# Fitting a nanobody to a Spo0A homolog

The surface covered by this nanobody is a patch of short helices and loops, where exposed aromatic rings lie among acidic side chains. It belongs to a stage 0 sporulation protein A (Spo0A) homolog from the Terrabacteria group. All structures and binding outcomes described here were computed, and none was measured in an assay.

Target sequence: MASKQRILIVDDDENIAELISLYLTKECYETKIVYDGESALSELSVFKPNLILLDLMLPGIDGYQVCREIRKNNNVPIIMLSAKGETFDKVLGLELGADDYIIKPFETKEMVARVKAVLRRYHMPQSIGVDSSNAKCVNYPDLSINLDNYSVNYMGKNVEMPPKELELLYFLASAPNQVFTREQLLDNIWGYEYIGDTRTVDVHIKRIREKIKDHAHWNIETVWGIGYKFVTK

Starting nanobody: QVQLVESGGGLVQAEGSLRLSCLVSGDALRFNPAGWYRQAPGKQREFVARINMVGITYYADSVRGRFTISKDNSKKTLYLQMGSLQPEDTAVYYCRLKALGDYWGQGTQVTVSS

The two are predicted to dock like this:
């Protein structure tokens, strides 16, 4: 059973923490937010994070103290968050054991990229491309499909889809460049006892295409006489 | 040919739990939808749960929230975790996999005493 990597977000600004959580969840990470340093230390043994995003300016013990305390017994990767204009000693942060830092305000894509880079360096359990049958998210340029919360993000916006449309899209995108017959799609999405005909699949593909258009790097392709596939370019 | 072997059935008291397993030959479980059905004495075989190739799960209304279907492709095993069991759950439970052919196990008896 594959599990999502866990990211602990430590920031007393609820708006920033929720924004970070939203974007990391879209990238199929499990997140937990705490709002002070003491709570962060408590969650190490409970949430067991694979990475910590740690704000420097926390009520109570500050982010430097939190980093020092964590490093006494734990090598979990830490990325520090600093606001532009705050007094930040980059050398001190790195000497206390931080692995990277991000200056607020930050671009969401940069934050995600740094999280991925740090996790890659720490030899995170790898299964993203191979064992995605246990993953509940798939991601492509400008497309994220999340089966856990039944959401589709296309070109940066949430797209409303009925469950069967979302499940069909997720299925095809989870097995890219593989052709599935209409009968295979019926069996996988509607089940063996479904009494309708294969045109049900065609109708749902049409409805998906009305909501998400062909993209430079991927599309749903009709393989005439055979079925459908999700093509990557 | 795909072979399916169920195990884990038995006698359990009401509100108890059991976990059924179905060992699937070859790589068939990885590439095909699979599920559980059950047949109580004097009744028709009925759908219980299904998991498709990419891990989407489906449940009969009578078991939703109490049963959990899962699979482990590396162990080639389909599972059914049954909780909050009631006498009405008493049946022979079968695993099923449909590939080019339609394959069934021989079944495992689950008996829930009141």
């Amino acid at each position: 059973m594959a599990s999502k990597q866990r990211i602990l977000i430590v920031d007393d600004d609820e708006n920033i923490a929720e924004l970070i959580s939203l974007y990391l969840t879209k990238e199929c990470y499990e997140t937990k937010i705490v709002y002070d340093g003491e709570s962060a230390l408590s969650e190490l043994s409970v949430f067991k994070p694979n990475l910590i995003l740690l704000d420097l300016m926390l009520p109570g013990i500050d982010g430097y103290q939190v980093c020092r305390e964590i490093r006494k017994n734990n090598n979990v990767p830490i990325i520090m968050l600093s606001a532009k204009g705050e007094t930040f000693d980059k050398v001190l942060g790195l000497e206390l054991g931080a692995d990277d830092y991000i200056i607020k305000p930050f671009e969401t894509k940069e934050m995600v990229a740094r999280v991925k880079a740090v996790l890659r360096r720490y030899h995170m359990p790898q299964s993203i491309g191979v064992d995605s049958s246990n993953a509940k998210c798939v991601n492509y340029p400008d497309l994220s499909i999340n089966l856990d919360n039944y959401s589709v993000n296309y070109m940066g916006k949430n797209v409303e889809m009925p469950p069967k449309e979302l499940e069909l899209l997720y299925f095809l995108a989870s097995a890219p460049n593989q052709v599935f017959t209409r009968e295979q799609l019926l069996d996988n999405i509607w089940g063996y006892e479904y009494i309708g005909d294969t045109r049900t699949v065609d109708v749902h593909i049409k409805r998906i295409r009305e909501k998400i258009k062909d993209h430079a790097h991927w599309n749903i392709e009709t393989v005439w006489g055979i079925g459908y596939k999700f093509v990557t370019k | 040919q795909v072979q399916l072997v169920e195990s884990g059935g038995g006698l359990v008291q009401a509100e108890g739990s059991l976990r059924l397993s179905c060992l699937v030959s070859g790589d068939a479980l990885r590439f095909n939808p699979a599920g559980w059905y059950r047949q109580a004495p004097g009744k028709q075989r009925e759908f219980v749960a299904r998991i498709n190739m990419v891990g989407i799960t489906y449940y009969a209304d009578s078991v939703r929230g109490r049963f959990t279907i899962s699979k482990d492709n590396s162990k080639k095993t389909l599972y059914l975790q049954m909780g909050s069991l009631q006498p009405e759950d008493t049946a022979v439970y079968y695993c099923r996999l449909k590939a080019l052919g339609d394959y069934w196990g021989q079944g495992t008896q689950v008996t829930v005493s009141s």

Residues are numbered sequentially along each chain, without an antibody numbering scheme. At the start, the nanobody's CDR2 loop lay across the target's Glu167, Tyr170, Phe171 and Asn188, while CDR1, CDR3 and the framework met the stretch from Asp187 to Glu193. A script chose the mutations, applying each trial to the best design so far.

## Trial 1: tryptophan in place of Val54

Predicted affinity with tryptophan at this CDR2 position stood far below that of the starting design. Valine had rested against the target's Tyr170, Phe171 and Ser174, whereas the variant could not be placed on the target with confidence. The large indole ring may simply not have fitted against that helix.

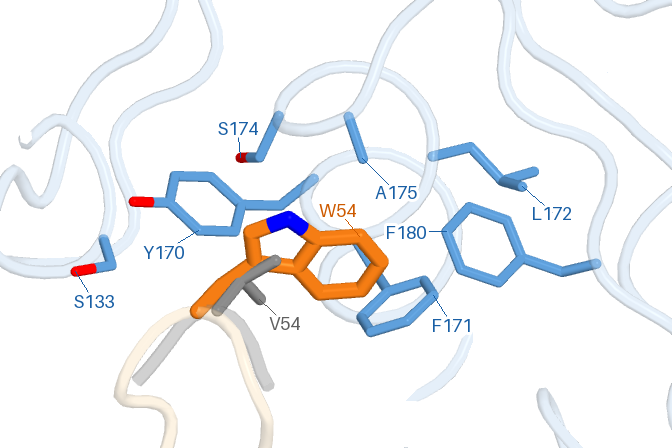
Tryptophan in place of Val54, overlaid on the earlier pose near the target's Tyr170, Phe171 and Ser174, with the old side chain gray, the new one orange and target residues blue. Dashes in these pictures mark polar contacts in a single prediction; the text counts only contacts that most of the models share.

## Trial 2: leucine in place of Lys98

This CDR3 variant's computed affinity was much lower than the starting design's. Leucine still touched the target's Asp187 and Tyr192, but lacked lysine's salt bridge to the former and backbone hydrogen bond to the latter. The binder's Pro33 also lost hold of Tyr192, suggesting that the two loops gripped this tyrosine cooperatively.

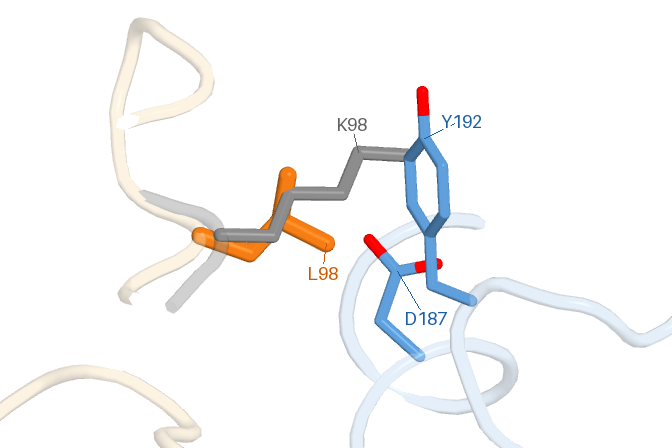
Leucine in place of Lys98, with the target's Asp187 and Tyr192.

## Trial 3: arginine in place of Tyr58

Arginine at this CDR2 position seemed to hurt predicted binding badly. Tyrosine had nestled against the target's Glu167 and Ile189, hydrogen bonding to the glutamate and to the isoleucine's backbone. Arginine offered a salt bridge to Glu167 instead, but brought its positive charge near the target's Lys164. Repulsion and the missing ring plausibly outweighed the new ion pair.

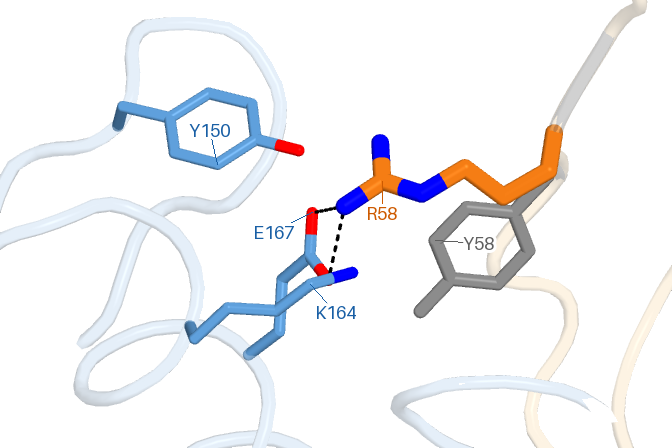
Arginine in place of Tyr58, with the old binder overlaid on the new pose beside the target's Lys164 and Glu167.

## Trial 4: leucine in place of Pro33

Against the starting design, this CDR1 variant was predicted to be the weaker binder. Leucine touched the same target residues as proline, Asp187, Asn188 and Tyr192, but the backbone hydrogen bond to Tyr192 disappeared. Proline's rigid ring may have held the backbone in position for that bond.

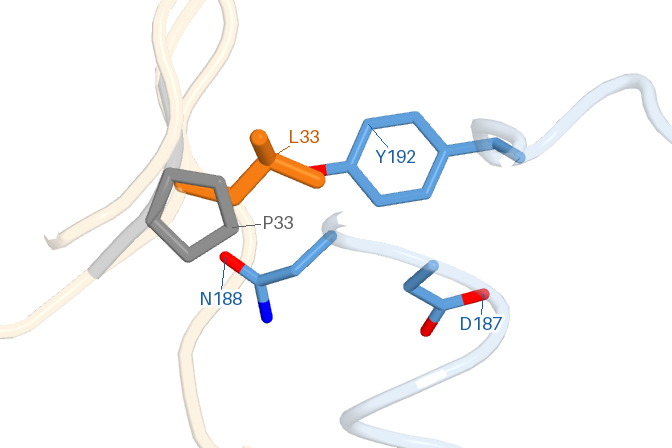
Leucine in place of Pro33, with the old binder overlaid on the new pose near the target's Asp187, Asn188 and Tyr192.

## Trial 5: methionine in place of Ile56

With methionine here in CDR2, modelled affinity rose above the starting design's. It kept isoleucine's contacts with the target's Leu147, Glu167 and Tyr170, and also reached Phe171 and Ile189. A longer, more flexible side chain probably filled this largely hydrophobic site better. The variant became the best design so far.

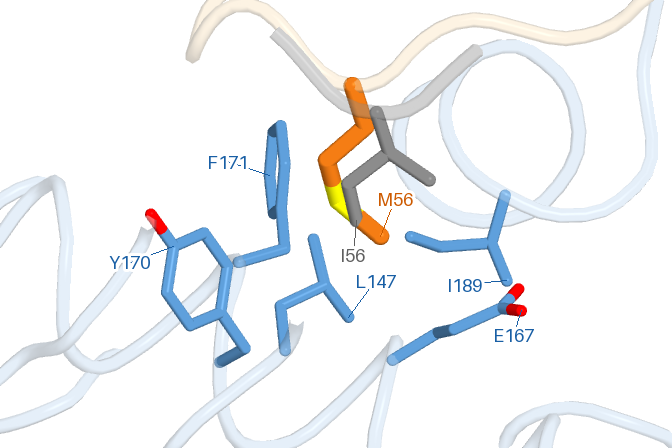
Methionine in place of Ile56, among the target's Leu147, Glu167, Tyr170, Phe171 and Ile189.

## Trial 6: valine in place of Asn52

The variant's predicted affinity was far lower than that of the best design so far. In CDR2, asparagine had lain against the target's Phe171 and Asn188 and hydrogen bonded to the Asn188 backbone. Valine's side chain cannot make that bond, which may be why no reliable binding arrangement emerged.

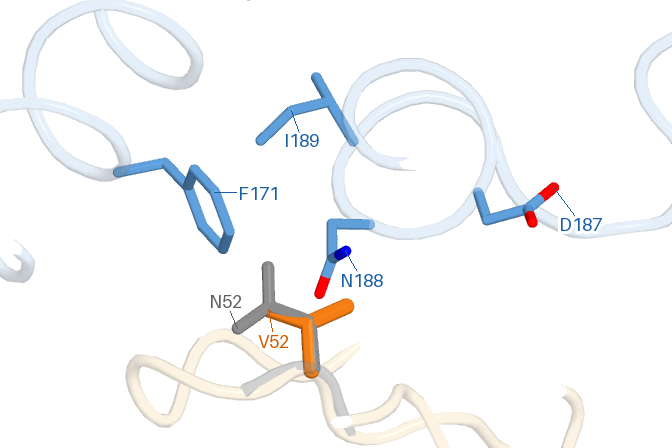
Valine in place of Asn52, overlaid on the earlier pose near the target's Phe171 and Asn188.

## Trial 7: threonine in place of Val54

This swap appeared to damage computed binding severely. Valine had been touching the target's Phe171 and Ser174. Threonine kept only Phe171, and the binder's neighboring Met53 lost its own contact with that ring. Threonine has nearly valine's shape, so its polar hydroxyl was the likely liability on this aromatic surface.

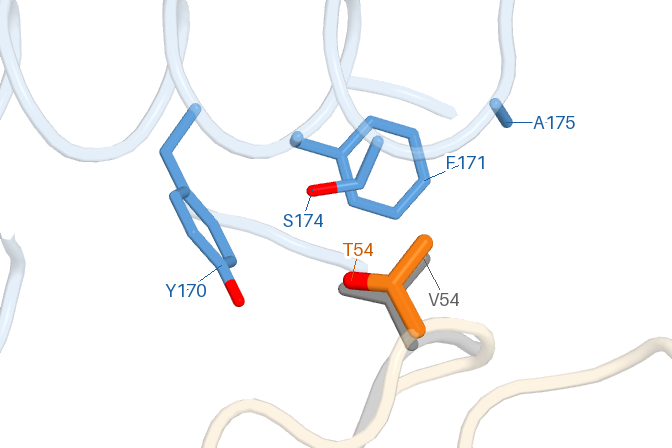
Threonine in place of Val54, beside the target's Tyr170, Phe171 and Ser174.

## Trial 8: arginine in place of Phe31

Versus the best design so far, this CDR1 variant was expected to bind more strongly. Neither residue made a lasting contact with the target, and the binder's Lys98 lost its contact and salt bridge with the target's Asp187. The contacts therefore did not explain the gain. Arg31 was carried forward alongside Met56.

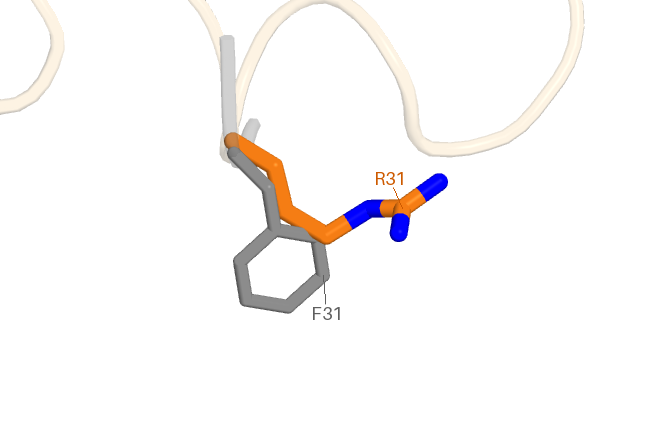
Arginine in place of Phe31, with no target residue near enough to draw.

## Trial 9: glutamate in place of Gly55

Predicted affinity with glutamate in this CDR2 position stood about level with that of the best design so far. Glycine had no persistent contact at this stage. Glutamate made a backbone hydrogen bond to the target's Lys136, while the binder's Tyr58 slipped off the target's Ile189. The two changes may have been minor or cancelled out, and glycine stayed.

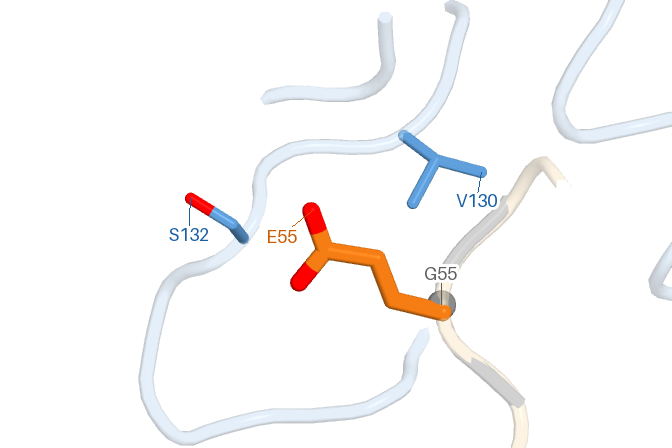
Glutamate in place of Gly55, near the target's Val130 and Ser132.

## Trial 10: aspartate in place of Asn52, phenylalanine in place of Tyr58, serine in place of Lys98

Together, these mutations gave a much lower modelled affinity than the best design so far. No dependable pose was found. The original residues had hydrogen bonded to the target's Asn188, Glu167 and Tyr192, respectively. Aspartate lacks asparagine's amide donor and phenylalanine lacks tyrosine's hydroxyl, but the blame could not be assigned to any one mutation.

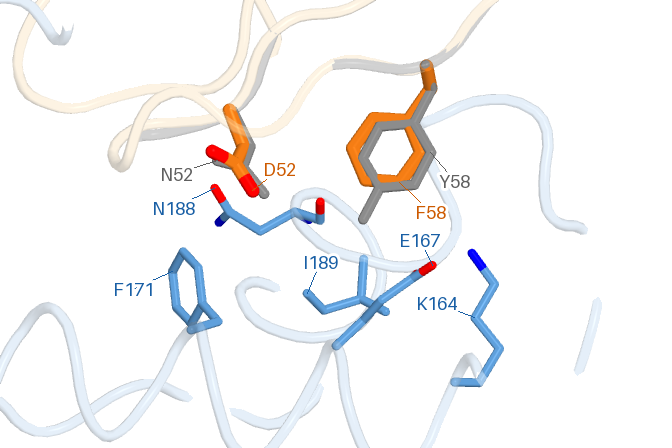
Aspartate in place of Asn52 and phenylalanine in place of Tyr58, overlaid on the earlier pose near the target's Glu167, Phe171 and Asn188.

## Trial 11: phenylalanine in place of Leu29

This CDR1 mutation seemed to weaken predicted binding. Neither side chain consistently touched the target, yet the nanobody shifted its position. An indirect effect on loop shape was possible, though the contacts offered no explanation.

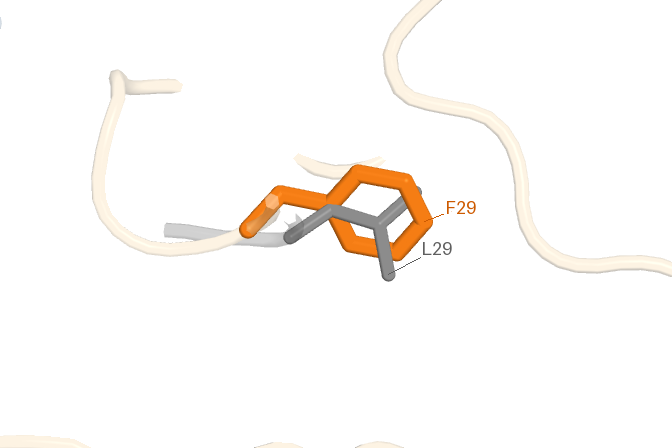
Phenylalanine in place of Leu29, with the old binder overlaid on the new pose and no target residue within drawing range.

## Trial 12: serine in place of Lys98

Compared with the best design so far, the serine variant was computed to be the weaker binder. It hydrogen bonded to the target's Asp187 but gave up lysine's contact and backbone bond with Tyr192. The binder's Tyr37 picked up Tyr192, while its Pro33 let go and its Tyr58 left the target's Ile189. As with leucine, the loosened grip on Tyr192 was the likely cost.

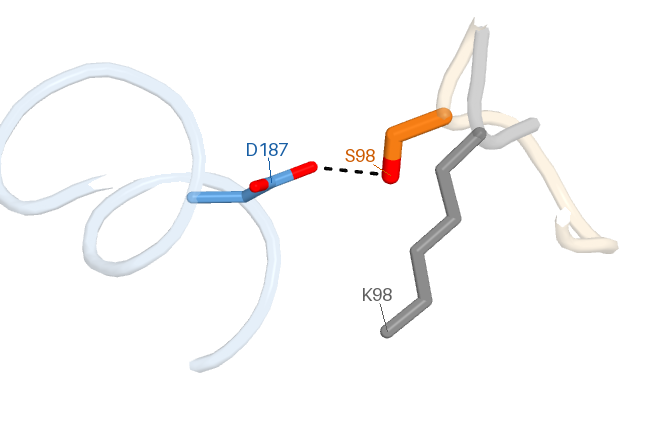
Serine in place of Lys98, with the old binder overlaid on the new pose beside the target's Asp187.

## Trial 13: valine in place of Gly55

Expected affinity with valine fell below that of the best design so far. Like glycine, it found no stable partner on the target. The pose moved, restoring the salt bridge from the binder's Lys98 to the target's Asp187 and separating the binder's Tyr58 from the target's Ile189. Since glutamate was tolerated, valine's branching next to the backbone may have strained the loop.

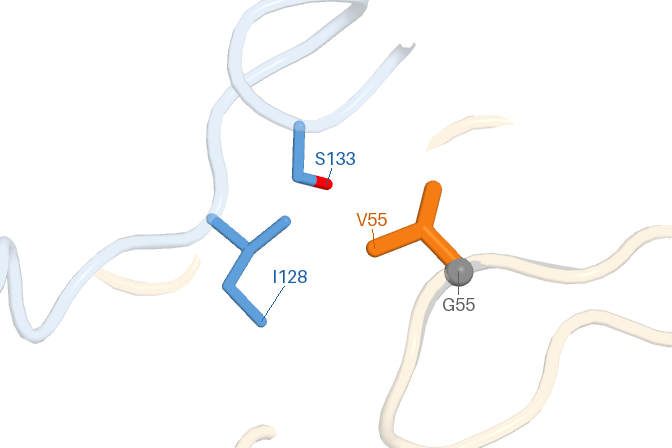
Valine in place of Gly55, with the old binder overlaid on the new pose near the target's Ile128 and Ser133.

## Trial 14: lysine in place of Pro33, arginine in place of Asn52, isoleucine in place of Tyr58

This combination's predicted affinity was far lower than that of the best design so far. It could not be positioned confidently on the target. All three replaced residues had supplied hydrogen bonds, to the target's Tyr192, Asn188 and Glu167, respectively. Disturbing those anchors probably mattered, although their separate effects remained unknown.

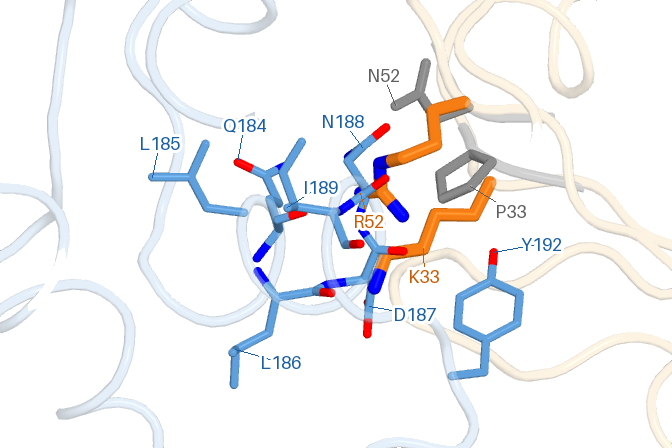
Arginine in place of Asn52 and lysine in place of Pro33, overlaid on the earlier pose near the target's Asp187, Asn188 and Tyr192.

## Trial 15: isoleucine in place of Met53, isoleucine in place of Val54, tryptophan in place of Leu100

These mutations together seemed to help modelled binding. In CDR2, Ile53 kept methionine's contacts with the target's Phe171 and Phe180 and its backbone bond to Asn188, and now also pressed against Asn188. Ile54 stayed on the target's Phe171 and exchanged Ser174 for Tyr170. In CDR3, Trp100 reached the target's Leu96, where leucine had found no regular partner.

The pose shifted, and the binder's Tyr58 lost touch with the target's Ile189. Broader hydrophobic contact may explain the gain, but no mutation could be credited alone. All three were kept.

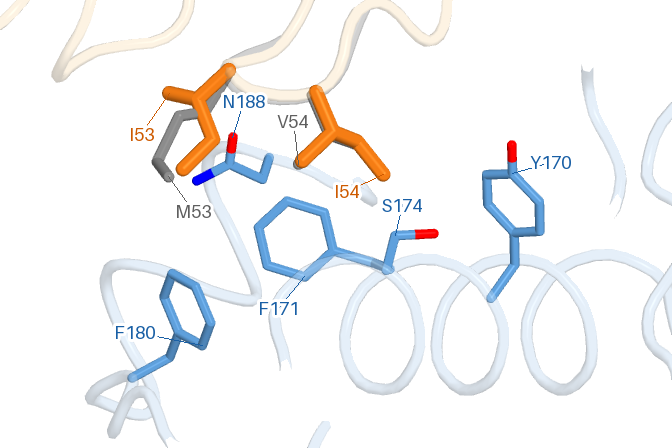
Isoleucines in place of Met53 and Val54, with the old binder overlaid on the new pose near the target's Tyr170, Phe171, Phe180 and Asn188.

## The resulting design

The best design overall carried Arg31, Ile53, Ile54, Met56 and Trp100. It was predicted to bind far better than the start, through a confidently modelled interface.

Final nanobody: QVQLVESGGGLVQAEGSLRLSCLVSGDALRRNPAGWYRQAPGKQREFVARINIIGMTYYADSVRGRFTISKDNSKKTLYLQMGSLQPEDTAVYYCRLKAWGDYWGQGTQVTVSS

In this complex, the binder's Arg31 did reach the target, forming a salt bridge with Asp99 and hydrogen bonds to Tyr122 and the Gly97 backbone, though close to the like-charged Arg71. Those contacts had not been evident when it was introduced.

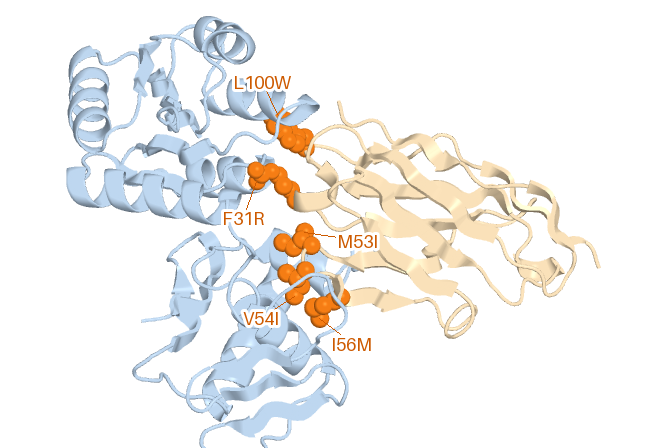
The whole final complex, with the target pale blue, the binder pale orange and side chains that differ from the start as orange spheres.

## What this target wants from a binder

The predictions favor moderately sized hydrophobic side chains over the target's Tyr170 and Phe171: methionine at binder position 56, and isoleucines at 53 and 54, though those two were tested only alongside Trp100. Around them, they favor keeping the binder's Asn52 for the target's Asn188 backbone, Tyr58 for Glu167, and Pro33 with Lys98 for Tyr192. At the edge, they support the binder's Arg31. Its Tyr37 and Arg96 held the target's Glu193 in both the starting and final designs, but were never varied.

The predictions argue against a very bulky or polar residue at binder position 54, arginine at 58 beside the target's Lys164, valine at 52 or 55, and phenylalanine at 29. They also disfavor loosening the hold on the target's Tyr192, which appeared to matter more than a salt bridge to Asp187.